# Designing a minibinder against a bacterial DUF6855 domain-containing protein

Target sequence: MIQKLYTPSKRKTFHFGFSLDDEFITITTEKGYEHQYLKRALEDLYLWLWEEKQGGWVFLGSTGEENTPQPETVEAWARAKENPIGGFYGITAGRKGRFSSYIPSILEFQGFAEIENKSQNIRMRALSA

Starting binder: DKVEEASEAVRAFEAKLQRLIRRFRRMSPGAREREFRRFQKEARRTLKEVLKELRGKDFRERRKEFARALMRMNSQAWQAMQQ

Here is the predicted structure of the unmutated complex.
């Protein structure tokens, strides 16, 4: 039930798995911190990247829940009122942010997205094949 | 009818998923991973064809429905491989 991945920056690793009820993604960091995100985020993010961003590159913009993310980033979308759930995909109190530190790597692992890390600003896009 | 062809492709893929899950019981971890990787490639290929054939506003909701189904099947295969 557990898979180890690198964060999009490649500087850290984490483990992920799906909860028994199939509703959540459980993330465990190198330091042992746990985060949970709604599992539907994988589908919702893919479809947003494909449908709304037309498969184009989107910057990640990872930041904590207490900070305002840069507009038009994955992080901003993941907590935007306009997203499919109307708010944060992260559900762990005090750790609802940093969606784009973990979820993009999972979507890439599944084969549905590509992450580019050639500059200080990391970006991703949806893949169809 | 493009929607019906896409629906048939997705249903065929679901049958493939069910066969794969049953076969996992008789496989080593290494064999499971190889078969999962093949299944994953096929899921992406099927998704590409669905998205290519169902272009435009009129198919938007059906296209999204089929894409979610394929992504969910890929997740199900991965979870079954781990068991």

All structures and binding outcomes here are computer predictions, not measurements.

## 1. K64E + R68G

Should K64E + R68G be made, recognition of the target is predicted to deteriorate. Both sit in binder helix 3. E64 gains a salt bridge to target R40 but lies near the acidic D44. Glycine gives up R68's bridges to target E43 and D44 and its packing on target L47, and may also loosen the helix.

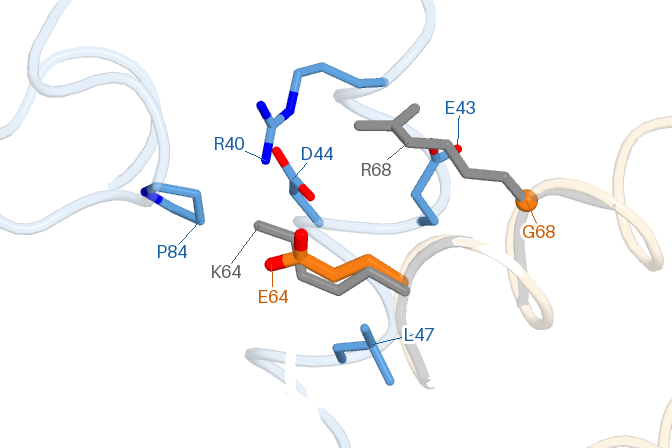
K64E + R68G near target R40, E43, D44 and L47, with the old binder overlaid on the new pose (old side chains gray, new orange, target blue). These views use one predicted model apiece and draw its polar contacts as dashes; the description keeps to bonds found in a majority of the models.

## 2. M71W + N74Q

In this binder, M71W + N74Q sharply reduces predicted binding. In helix 3, W71 keeps methionine's contacts with target E43, Y46 and F112 and adds L42, while Q74 still meets target F112. Binder Q40 loses its hydrogen bond to the target F109 backbone, so the bulky indole may be displacing helix 2.

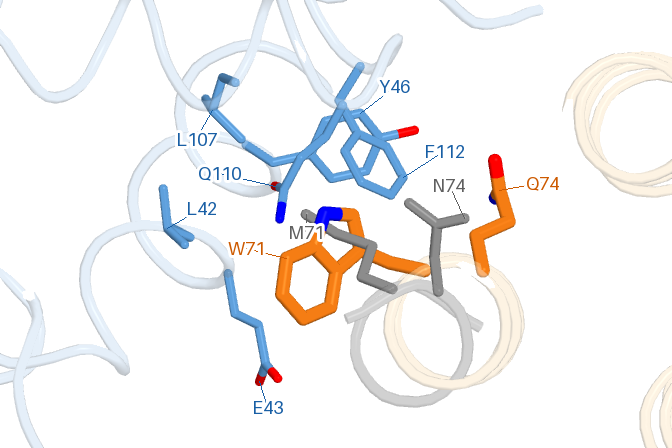
M71W + N74Q beside target L42, E43, Y46 and F112.

## 3. R63Q + N74A

Against the parent sequence, R63Q + N74A likely loses on binding. Position 63, early in helix 3, exchanges a salt bridge with target E51 for contact with W50. Alanine at 74 still touches target F112, making the lost charge pair a plausible cause.

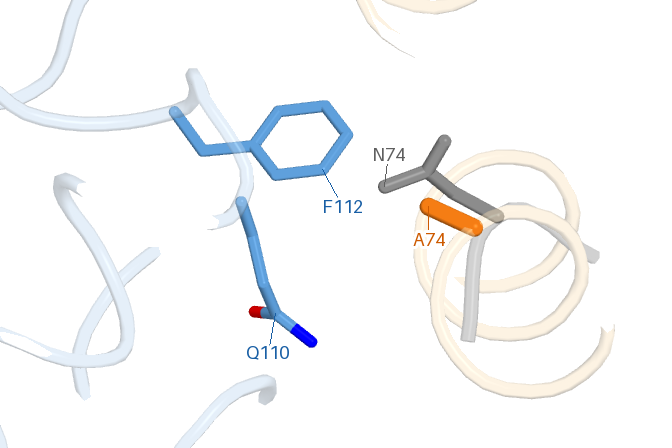
N74A beside target Q110 and F112.

## 4. R68T + M71R

R68T + M71R likely disfavors complex formation strongly. No reliable bound arrangement emerges, so the new contacts are unknown. Threonine is probably too short to replace R68's salt bridges, and arginine brings charge to where M71 lay against target Y46 and F112.

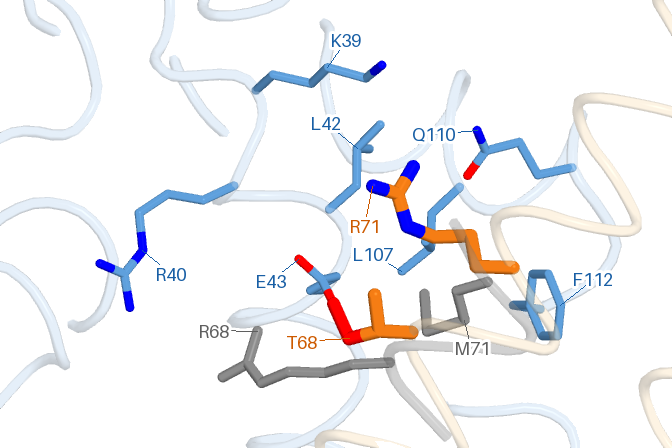
R68T + M71R near target K39, R40, L42, E43 and F112.

## 5. L51H + S75Y

Should L51H + S75Y be made, predicted recognition stays about the same. H51, in helix 2, keeps leucine's contact with target W50 and adds a hydrogen bond to it. Y75 trades serine's hydrogen bond to target Q110 for one to D22, and rests on F18 and K39. Gains and losses may cancel, and the starting design remains the parent sequence.

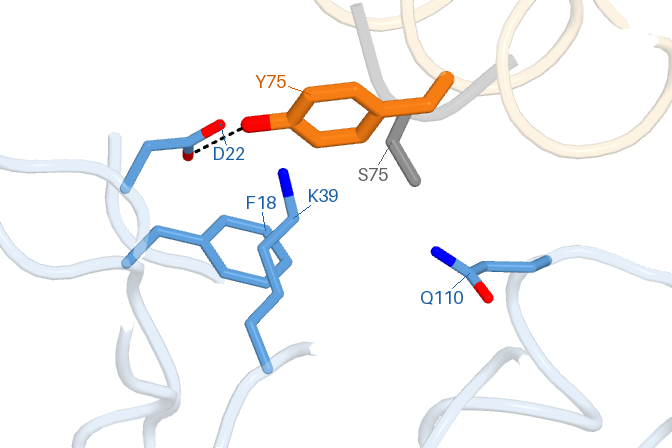
S75Y among target F18, D22, K39 and Q110.

## 6. R37E + R72Y

In this binder, R37E + R72Y greatly reduces modelled binding. R37, in helix 2, only grazed target F109, and glutamate finds no lasting partner. Y72 merely brushes target D22 and K39, and both binder R72 and R68 lose their bridges to target E43. Leaving that acid unpaired could explain the drop.

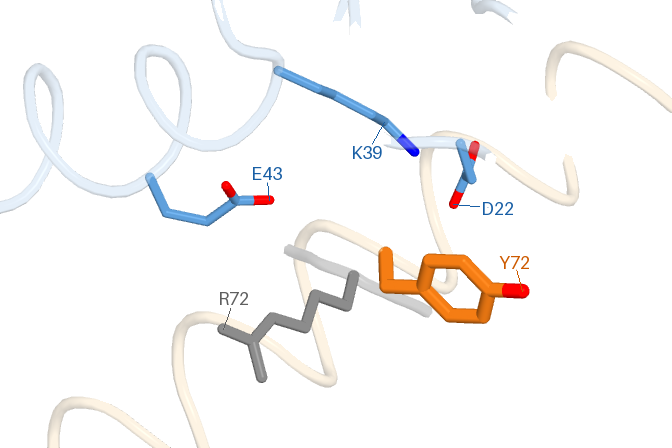
R72Y near target D22, K39 and E43.

## 7. R44Y + N74F

Against the parent sequence, R44Y + N74F likely loses heavily on binding. Y44, in helix 2, settles on target G111 and L127, where arginine made little contact. F74 spreads from target F112 to F109 and Q110. Yet binder R68 loses its salt bridges, suggesting that the rings fit only by shifting the interface.

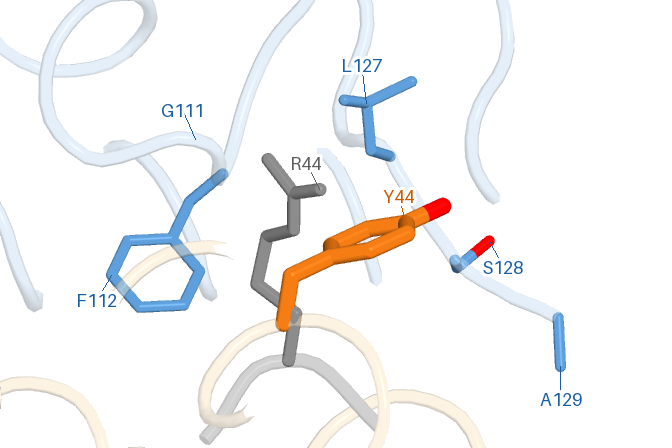
R44Y beside target G111, L127 and S128.

## 8. R44Q + W78F

R44Q + W78F likely favors complex formation. Q44 lies against target G111 and hydrogen-bonds to its backbone, as a neutral amide readily can beside a loop. F78, late in helix 3, keeps tryptophan's contacts with target Q3, F16 and F109, exchanging F18 for M1. Either mutation could be responsible, and this variant becomes the parent sequence.

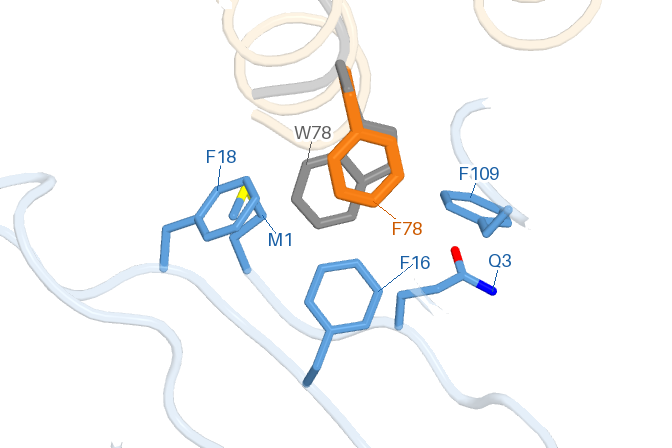
W78F among target M1, Q3, F16, F18 and F109.

## 9. L51I + R63M

Should L51I + R63M be made, recognition is expected to deteriorate. I51 stays on target W50 and adds S128. M63 also moves onto W50, abandoning arginine's bridge to target E51. Binder R60 and K64 pair with E51 instead, apparently without making up the difference.

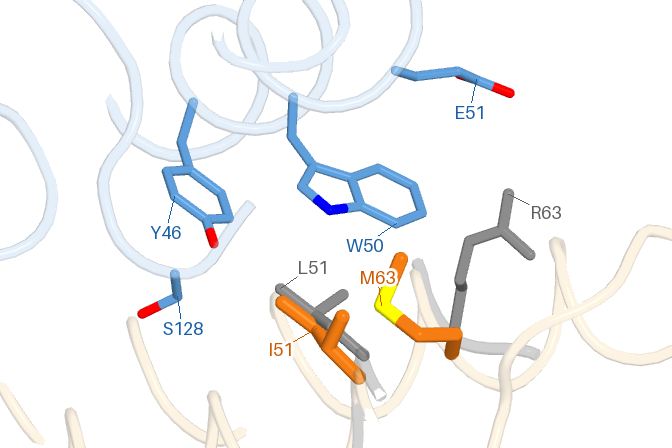
L51I + R63M near target W50, E51 and S128.

## 10. L47A + Q82E

In this binder, L47A + Q82E severely reduces predicted binding. Binder L47, in helix 2, packed against target Y46 and F112; alanine reaches neither, probably leaving a hydrophobic gap. Near the binder's C-terminus, E82 still touches target M1 but lacks glutamine's hydrogen bond to the I2 backbone.

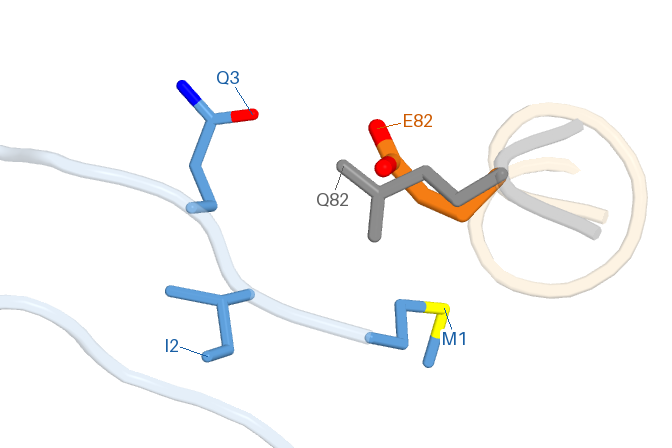
Q82E beside target M1, I2 and Q3.

## 11. F59H + Q79T

Against the parent sequence, F59H + Q79T likely wins on binding. Both lie in helix 3. Neither residue at 59 holds a contact with the target. Q79 touched target M1 and F18 and hydrogen-bonded to D22, whereas threonine just skims F18. The contacts do not explain the gain. Both mutations are carried forward.

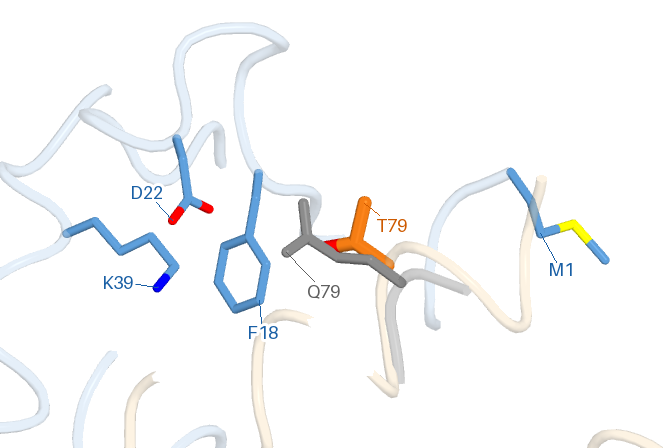
Q79T near target M1, F18 and D22.

## 12. R68Y + F78Y

R68Y + F78Y likely disfavors complex formation. Y68 preserves arginine's packing on target E43 and L47 but cannot form its salt bridge to D44. Y78 meets target F16, F18 and F109 just as phenylalanine did, while bringing a hydroxyl into this nonpolar cluster. Either change could be costly.

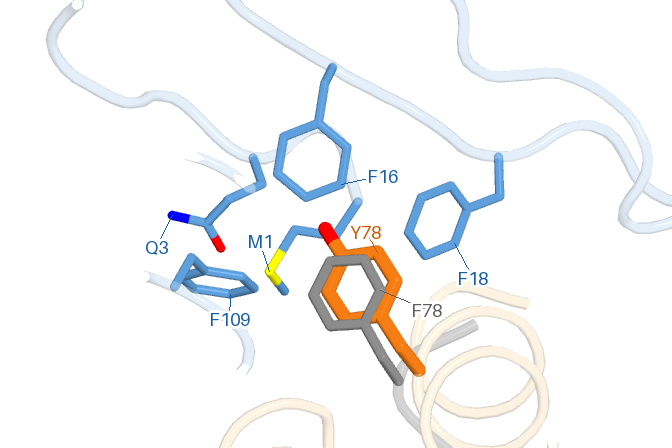
F78Y among target F16, F18 and F109.

## 13. L51D + A67E

Should L51D + A67E be made, recognition is predicted to deteriorate badly. D51 hydrogen-bonds to target W50 but puts charge where leucine offered a nonpolar surface. E67, in helix 3, presses on target L47, which alanine hardly reached, and approaches the acidic E51. Repulsion and the cost of shedding water are plausible penalties.

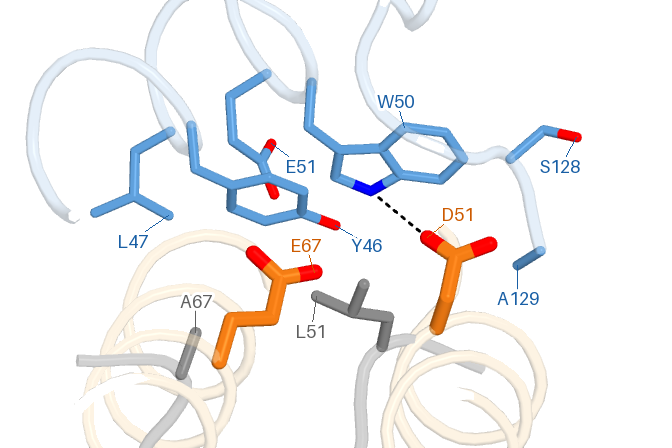
L51D + A67E near target L47, W50 and E51.

## 14. K48R + K64E

In this binder, K48R + K64E leaves predicted binding essentially unaltered, and neither is kept. R48, in helix 2, lies against target S128 and A129 as lysine did. E64 retains contact with target L47, although it now has a like charge near E51. This tolerance hints that R68G was the costlier mutation in variant 1, though the backgrounds differ.

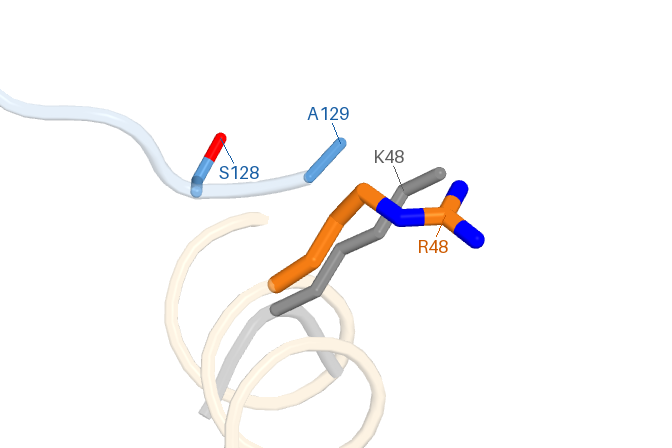
K48R beside target S128 and A129.

## 15. A67V + N74Q

Against the parent sequence, A67V + N74Q likely wins on binding, and both are adopted. Valine packs against target Y46 and L47, seemingly filling space that alanine left without adding charge. Q74 keeps target F112 and hydrogen-bonds to the Q110 backbone, while binder S75 releases Q110. Since N74Q also appeared in variant 2, the loss there may stem from M71W.

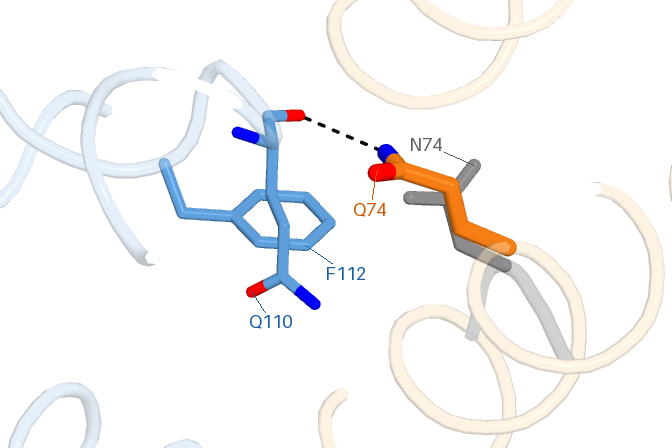
N74Q beside target Q110 and F112.

## 16. L51F + R63M

L51F + R63M likely disfavors complex formation by a wide margin. F51 adds target Y46 to leucine's contacts with W50 and S128, but binder L47 loses Y46, suggesting crowding. M63 again exchanges the bridge to target E51 for contact with W50.

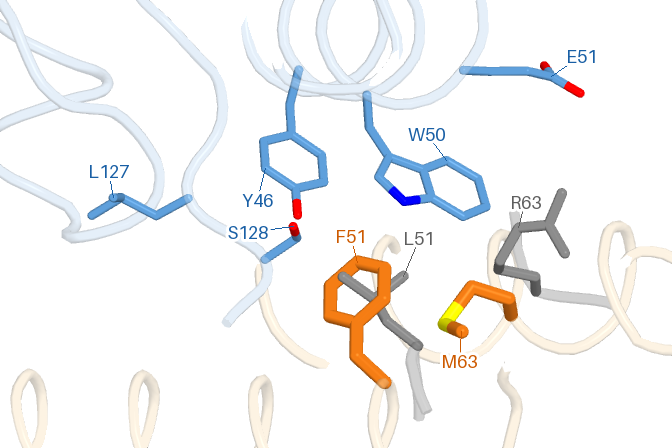
L51F + R63M near target Y46, W50, E51 and S128.

## What this target wants

The best design is variant 15, which carries R44Q + F59H + A67V + N74Q + W78F + Q79T. It is predicted to bind far better than the start, with a confidently modelled interface.

Final binder: DKVEEASEAVRAFEAKLQRLIRRFRRMSPGAREREFRRFQKEAQRTLKEVLKELRGKDHRERRKEFVRALMRMQSQAFTAMQQ

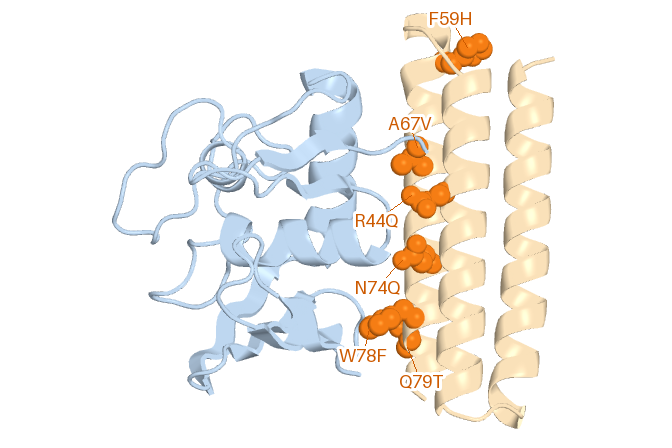
The final complex, with the target pale blue, the binder pale orange and mutated side chains as orange spheres.

Every variant changes a pair of residues, so preferences at single positions are inferences. The predictions favor moderately sized nonpolar side chains at the center: binder L47, L51, V67 and M71 cover target Y46, L47, W50 and F112. Binder F78 fits against the target's F16, F18 and F109.

They also favor arginine facing the target's acidic helix, with binder R63 paired to E51, and R68 and R72 to the E43/D44 patch. Every variant replacing one of these arginines fares worse. Binder glutamines 40, 44, 74 and 82 supply hydrogen bonds to the target backbone at F109, G111, Q110 and I2, respectively. Binder positions 48, 64 and 75 appear more tolerant.

The predictions argue against shrinking binder L47, placing acids at 51 and 67 or charge at 71, and introducing aromatic bulk at 44, 71 and 74 or phenylalanine at 51. Extra contacts from a large ring often coincide with losses elsewhere in the interface.